The target was a DUF1905 domain-containing protein from an Acidimicrobiia bacterium.

Target sequence: MTDRDGGAGYSFSGRLFQTETEAAWVFVGLPAEAADEIAEATTPGRGFGSIRVTARIGSTEWQTSLFPSREFGTYLLPIKRAVRERERIDTGESADVWICLIEQ

Starting nanobody, numbered sequentially along the chain: QVQLQESGGGLVQAGGSLRLSCAASGSNVRYNIVTWYRQAPGKQREWVATMIDEDNIDYASSVEGRFTLSRDNAKNTVYLQMNSLKPEDTAVYYCNLMANMKDYWGQGTQVTVSS

Computed backbone of the complex, before any changes:
């Protein structure tokens, strides 16, 4: 069970896109404001690396990680196939996303 | 300079097991997405399994239940435990690390499963 009491929650809408990498992963990018808040909330000196979060789209909640991208200038949230199938969303569509930092 | 080195391949009888290793330098497996692919002669490269993090591991249907991804952050290494191997698992296995939305590849390790 994921505990939200100590974490800052962030809600946003984002468009699902596939990367140009061989893996063709599906991501949504955080808006700059949410990315800045997350960067401020994480431990200094950690460097660029993934951040563990609880994510929710519709009725589906799961634990995953945000991945920094210098090219996109933000954190990217992977939306795994199981979530996309359950919520019936696909690449090119927008989703309302809630995320919350969890103990790193 | 991100570098990946696969190891652990070899010749094994059907029904046997192998553990592949993907050791990274210049980037951390803990904070990046690691994927295994394989390519048999004359076939297109096939996705095998991906570790997004310890809570998000996904497998191709052809290997699910037989293959297990894990990682050792202290050794900066991801493992692919392959059990109940079949001749159709014969391929060169490649490790991919995606950091900052760029792919990095190892040289591959050969797995040969004899009947």
């Amino acid at each position: 069970m994921t505990d939200r009491d100590g974490g800052a929650g962030y809600s946003f809408s984002g468009r699902l896109f596939q990367t140009e990498t061989e893996a063709a992963w599906v991501f949504v990018g955080l808006p700059a404001e949410a990315a800045d808040e997350i960067a401020e909330a994480t431990t200094p000196g950690r460097g660029f690396g993934s951040i563990r979060v609880t994510a929710r789209i519709g009725s589906t909640e799961w634990q995953t990680s945000l991945f920094p991208s210098r090219e996109f200038g933000t954190y990217l949230l992977p939306i795994k196939r199981a979530v996309r199938e359950r919520e019936r969303i696909d690449t090119g569509e927008s989703a309302d996303v809630w995320i919350c930092l969890i103990e790193q | 300079q991100v570098q990946l080195q696969e190891s652990g391949g070899g010749l094994v009888q059907a029904g046997g097991s192998l553990r592949l290793s993907c050791a990274a330098s210049g980037s951390n497996v803990r904070y990046n997405i690691v994927t295994w692919y394989r390519q048999a002669p004359g076939k297109q490269r096939e996705w095998v399994a991906t570790m997004i993090d310890e809570d998000n591991i996904d497998y191709a249907s052809s290997v699910e239940g037989r293959f297990t991804l894990s990682r050792d952050n202290a050794k900066n290494t991801v493992y692919l435990q392959m059990n109940s191997l079949k001749p159709e698992d014969t391929a060169v296995y490649y490790c991919n690390l995606m950091a900052n939305m760029k792919d990095y590849w190892g040289q591959g390790t050969q797995v040969t499963v004899s009947s």

All structures and binding effects below were predicted by computation, and none was measured.

The first candidate, I33V+D53H, altered the binder's Ile33 in CDR1, which rested against target Trp25 and Phe67, and Asp53 in CDR2, which hydrogen-bonded to target Ser65. According to the model, the pair likely diminished binding severely. No reliable binding arrangement emerged, so neither replacement could be singled out, and the starting design remained the current lead.

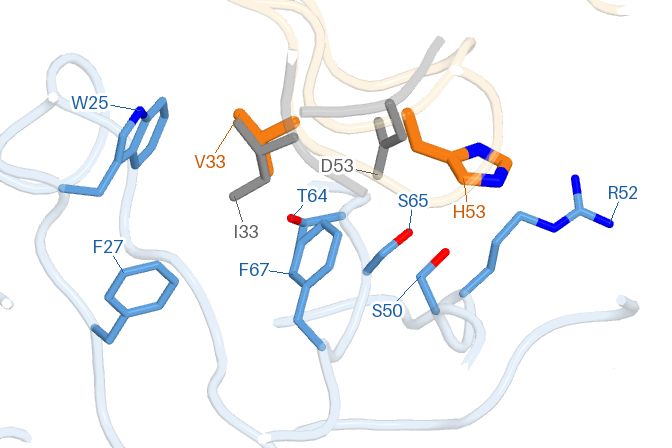
I33V+D53H near target Trp25, Ser65 and Phe67, with old side chains in gray, new ones in orange and target residues in blue. Dashes in these pictures mark polar contacts in a single prediction; a bond that most other predictions lack is treated as absent in the text.

In N56M+N100E, the original CDR2 Asn56 hydrogen-bonded to the target's Gln63 backbone and Lys80 and lay against Thr64, while CDR3 Asn100 only grazed target Pro68, Ser69 and Arg70. The pair amounted to a large downgrade in predicted binding. The complex could not be modelled with confidence. Methionine cannot reproduce asparagine's hydrogen bonds, although the glutamate may also have contributed.

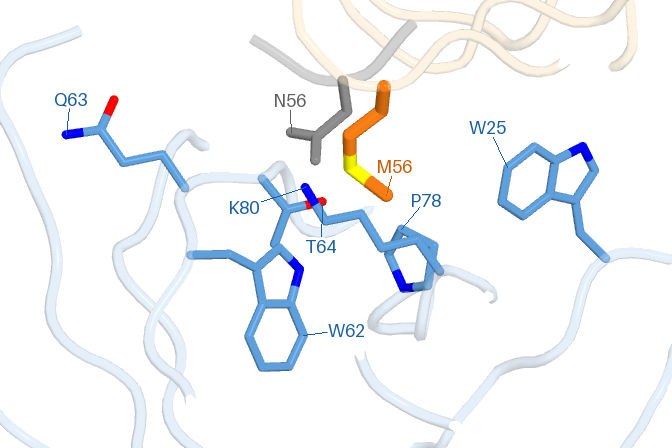
N56M with target Gln63, Thr64 and Lys80.

I33L+N56Y changed both the binder's aromatic contact at Ile33 and its polar contacts at Asn56. In the computational screen, it was predicted to weaken binding greatly. Again there was no dependable placement on the target, leaving the effects of the differently branched leucine and the bulky tyrosine unresolved.

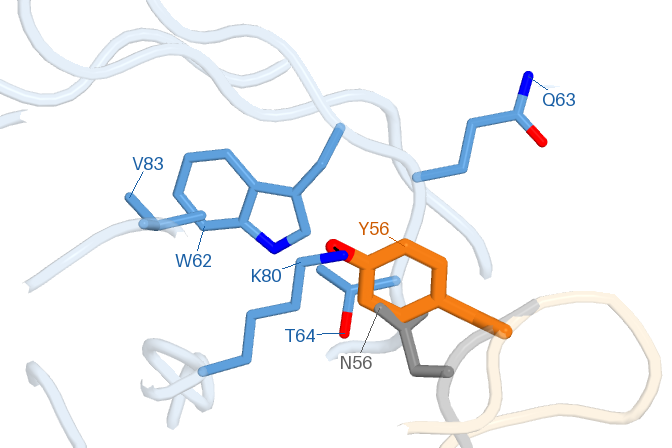
N56Y with target Gln63, Thr64 and Lys80.

M101I replaced a CDR3 methionine that packed against target Phe27 and Leu76. Introduced into the binder, it left the predicted affinity about the same. Isoleucine kept both contacts and also reached target Thr19, suggesting that this hydrophobic patch accepted either shape. The replacement was not retained.

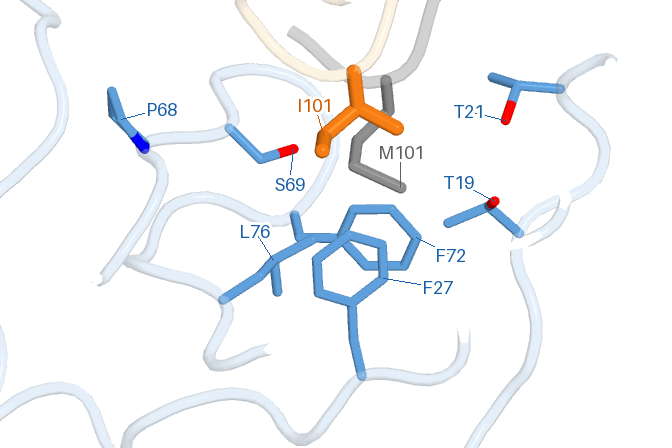
M101I among target Thr19, Phe27 and Leu76.

N100D exchanged the amide of binder Asn100, at the fringe of target residues 68 to 70, for a carboxylate. This candidate was expected to bind more avidly than the current lead, and took its place. Asp100 formed a salt bridge with target Arg70, hydrogen-bonded to its backbone and packed against Arg70 and Phe48. A negative charge of nearly unchanged size apparently turned a marginal contact into a useful one.

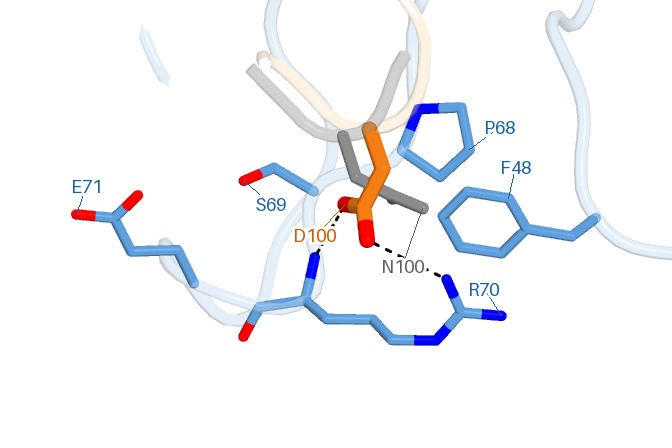
N100D beside target Phe48, Ser69 and Arg70.

I33Y+N56F placed aromatic rings at binder Ile33, which in the new lead touched target Phe67, and at Asn56, still bonded to target Gln63 and Lys80. The model pointed to a steep loss of binding. It gave no trustworthy structure, so crowding at either position and the loss of hydrogen bonds were only possible explanations.

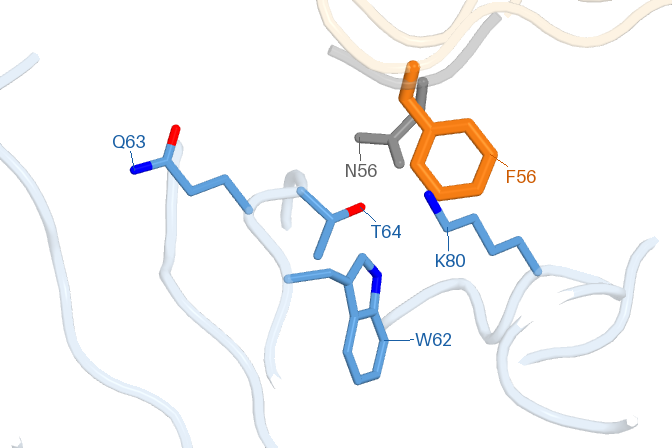
N56F with target Gln63, Thr64 and Lys80, the variant being superimposed on the earlier design's pose.

D100R reversed the charge of the binder aspartate paired with target Arg70. It represented a major downgrade in modelled binding. Arg100 lost the salt bridge and backbone hydrogen bond and merely brushed target Phe48, and a salt bridge gained between binder Asp58 and target Arg81 did not compensate. A long, positive side chain was probably ill suited to a site beside another arginine.

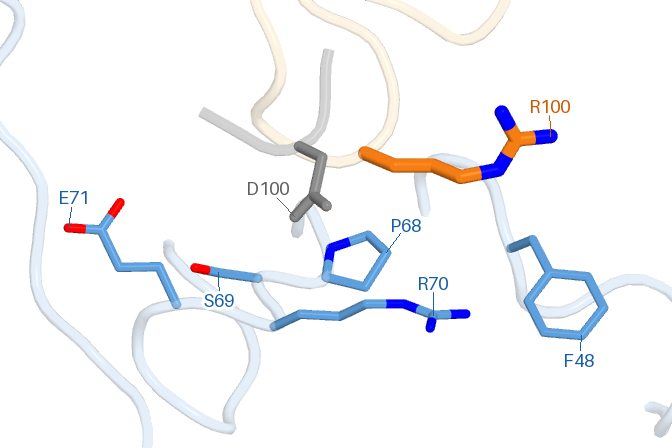
D100R beside target Phe48, Ser69 and Arg70.

I33T+D103E altered binder Ile33, next to target Phe67, and CDR3 Asp103, which lay against target Thr21 and hydrogen-bonded to the Glu22 backbone. The screen predicted much weaker binding. Glu103 preserved the aspartate's contacts, whereas Thr33 made only faint contact with target Trp25 and Phe67. A polar side chain against these rings was the likelier cause, though it was not tested alone.

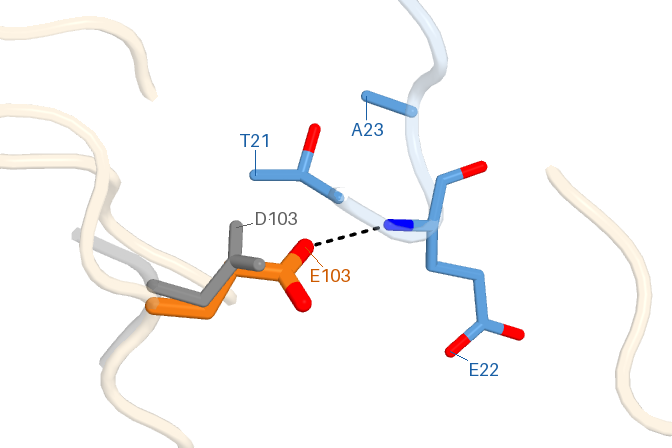
D103E alongside target Thr21, Glu22 and Ala23.

N56L+K102S replaced the binder's Asn56, with its hydrogen bonds to target Gln63 and Lys80, and CDR3 Lys102, which scarcely reached target Thr21. With both introduced, predicted affinity was badly compromised. No credible complex was obtained. Every candidate with a larger, more hydrophobic residue at binder position 56 had now behaved this way, suggesting a need for a small polar group, although each carried a second replacement.

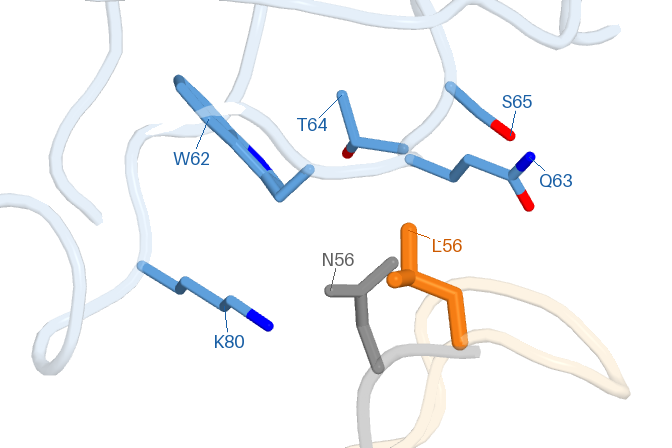
N56L with target Gln63, Thr64 and Lys80.

In D53S+M101L, the outgoing Asp53 hydrogen-bonded to target Ser65, touched Thr64 and formed a salt bridge with Arg52, while Met101 lay against target Phe27 and Leu76. This binder was expected to bind less avidly than the current lead. Leu101 kept the methionine's contacts and added target Phe72, but Ser53 only skimmed target Thr64 and Ser65. Serine was plausibly too short to maintain the polar contacts there.

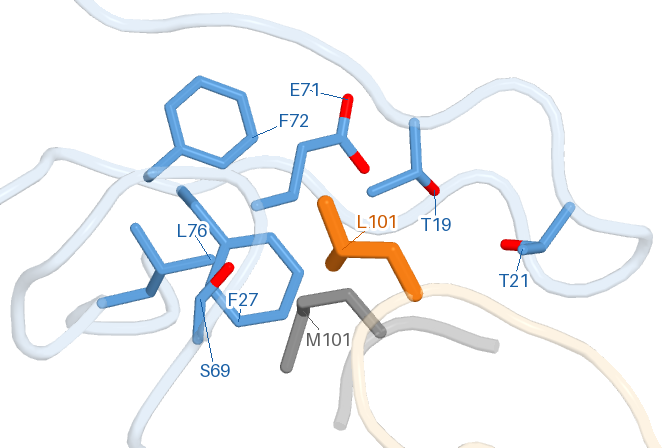
M101L among target Phe27, Phe72 and Leu76.

I52Y changed a CDR2 isoleucine nestled against target Trp25, Phe67 and Pro78. By the model's account, it likely reduced binding sharply. Tyr52 still touched Trp25 and Pro78 but lost Phe67, and the neighboring binder Asp53 lost its salt bridge to target Arg52 and its bond to the Ser65 backbone. The ring was probably too large to fit without disturbing the loop.

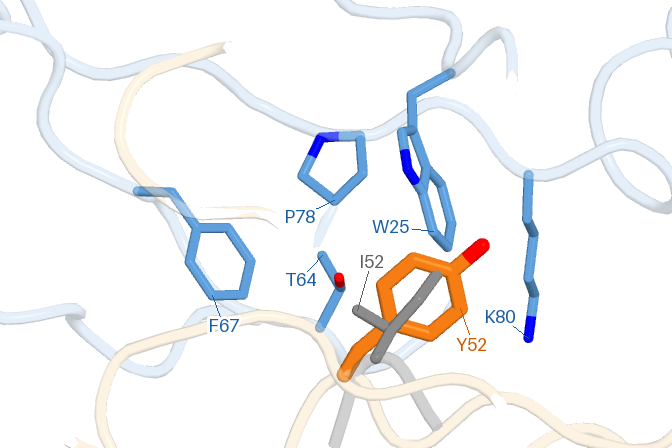
I52Y against target Trp25, Phe67 and Pro78.

M101I+D103E combined two earlier CDR3 replacements, at the methionine touching target Phe27 and Leu76 and the aspartate touching target Thr21 and Glu22. The pair was an upgrade in predicted binding and became the current lead. Ile101 now packed against target Thr19, Glu71 and Phe72. Glu103 hydrogen-bonded to the backbones of target Glu22 and Ala23, despite the nearby negative charge of Glu22. Elsewhere, binder Asp58 gained a salt bridge to target Lys80, while Asn56 lost its bond to that lysine. Because M101I alone had been neutral in an earlier lead, the gain may have come from the glutamate's longer reach or from the combination.

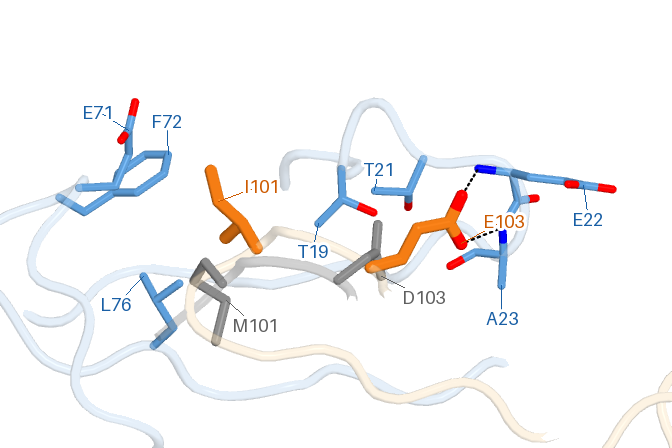
M101I+D103E with target Thr19, Thr21, Glu22, Ala23, Glu71 and Phe72.

D55P replaced a CDR2 aspartate that formed a salt bridge with target Arg52. The screen predicted that it would weaken binding. Pro55 made only a glancing contact with target Gln63. Loss of the charge pair was the simplest explanation, though proline may also have constrained the loop.

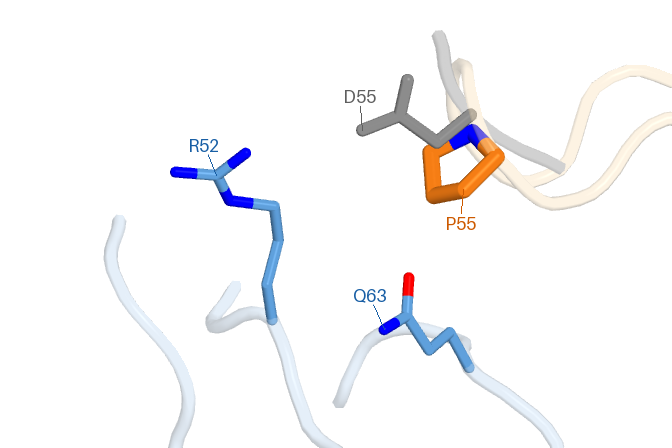
D55P near target Arg52 and Gln63.

I52A+N96L altered binder Ile52, then against target Trp25 and Phe67, and CDR3 Asn96, which just reached target Ala23. Together they gave a far lower predicted affinity. Ala52 still touched both rings, and Leu96 had no consistent target contact. Binder Ile33 and Met98, however, both lost target Trp25, and Asp58 lost its salt bridge to target Lys80. Packing around the tryptophan appeared to have loosened, but neither replacement was isolated.

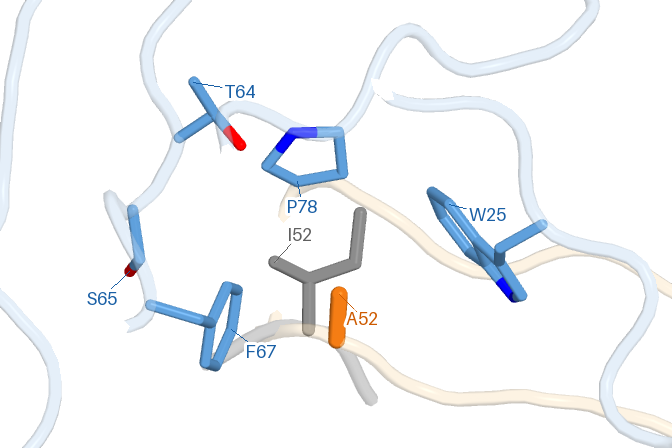
I52A against target Trp25 and Phe67.

D58E+D100S changed the CDR2 aspartate paired with target Lys80 and the CDR3 aspartate that hydrogen-bonded to target Ser69 and the backbones of Arg70 and Glu71. The candidate was expected to bind far less avidly than the current lead. The binder shifted on the target, leaving Glu58 only loosely near target Lys80 and Ser100 only loosely near target residues 68 to 71. Two polar anchors were lost at once, and their shares of the effect could not be separated.

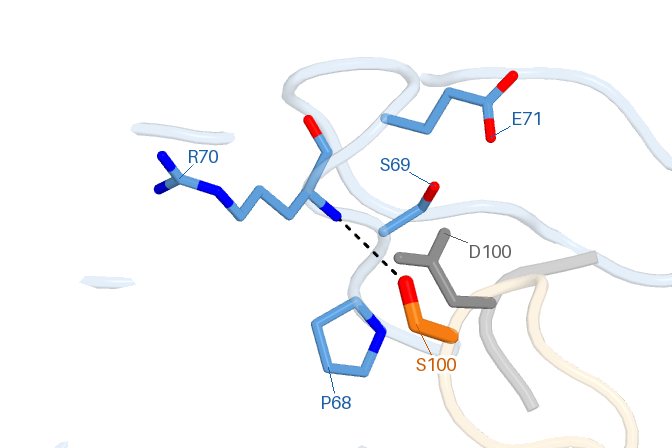
D100S beside target Pro68, Ser69, Arg70 and Glu71.

D53N+N56D moved a negative charge along CDR2. Binder Asp53 had touched target Arg52 and hydrogen-bonded to Ser65, while Asn56 had touched target Gln63 and bonded to its backbone. The model indicated that the pair likely enhanced binding, and it became the current lead. Asn53 kept the bond to target Ser65 and added one to the Thr64 backbone. Asp56 hydrogen-bonded to target Thr64 and formed a salt bridge with Lys80, and binder Ile52 regained target Pro78. The charge seemed better placed beside the lysine, although the two replacements were assessed only together.

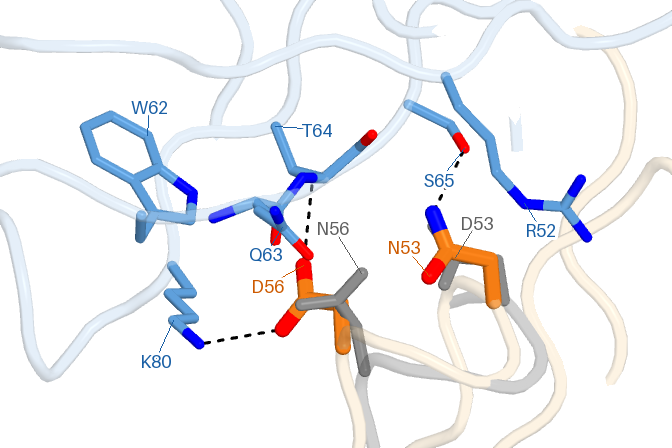
N56D+D53N with target Arg52, Thr64, Ser65 and Lys80.

I33P+D56S replaced binder Ile33, which packed against target Trp25, Phe27 and Phe67, and Asp56, bonded to target Thr64 and Lys80. The pair was roughly neutral for predicted binding and was not carried forward. Pro33 retained target Trp25 and Phe67, Ser56 hydrogen-bonded to the target's Gln63 backbone, and binder Ile52 gained contacts with target Thr64 and Ser65. These may have offset the lost salt bridge. The contacts did not explain why proline was tolerated when candidates with valine or leucine at position 33 were not.

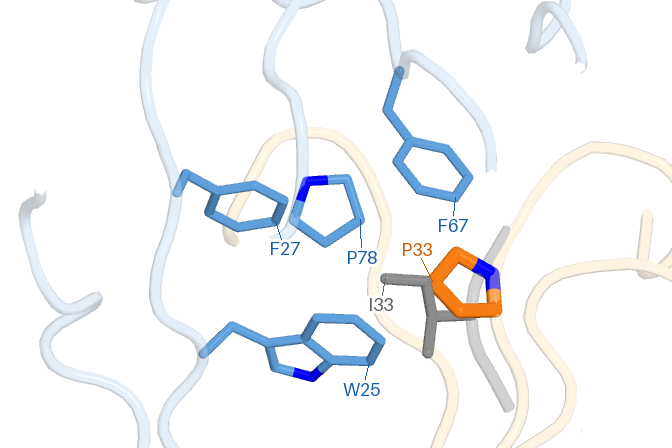
I33P against target Trp25, Phe27 and Phe67.

The best design overall carried D53N+N56D+N100D+M101I+D103E. Its interface was modelled with confidence, and it was predicted to bind far better than the starting nanobody.

Final sequence: QVQLQESGGGLVQAGGSLRLSCAASGSNVRYNIVTWYRQAPGKQREWVATMINEDDIDYASSVEGRFTLSRDNAKNTVYLQMNSLKPEDTAVYYCNLMADIKEYWGQGTQVTVSS

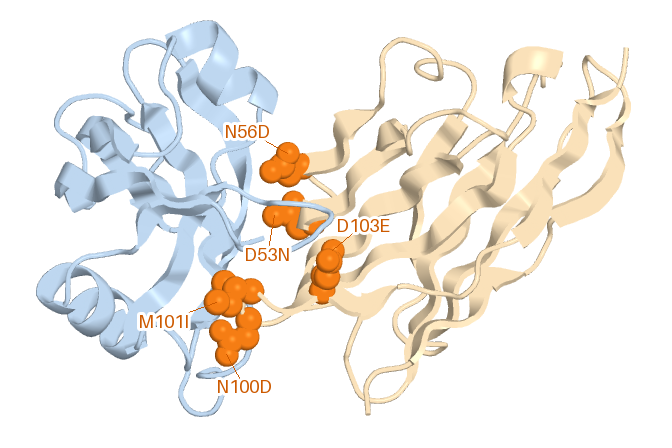
The whole final complex, with the target in pale blue, the binder in pale orange and the side chains that differ from the start as orange spheres.

The predictions favored a compact hydrophobic core, with binder Ile33, Thr50, Ile52 and Met98 covering target Trp25 and the two isoleucines also meeting Phe67. Isoleucine was the best-supported choice at position 52, where tyrosine was strongly disfavored, as was a pair containing alanine. At position 33, only proline appeared in a tolerated alternative. Binder position 101 accepted methionine or isoleucine, the latter lying against target Thr19 and Phe72 in the final design.

Around this core, the predictions favored well-placed polar and acidic side chains. On the binder, these were Asp100 at the target's Ser69 and Arg70, Glu103 at the backbone of target Glu22 and Ala23, Asn53 at target Thr64 and Ser65, and Asp56 and Asp58 at target Lys80. Acidic CDR2 residues also served target Arg52, through Asp55 in earlier leads and Glu54 in the final design, while the binder's framework Arg45 paired with target Glu22. The clearest things to avoid were a positive charge at binder position 100, a large aromatic ring at 52 and proline at 55. Paired replacements also argued, less directly, against bulky or hydrophobic side chains at 56 and against shortening the residues at 53 or 100 to serine.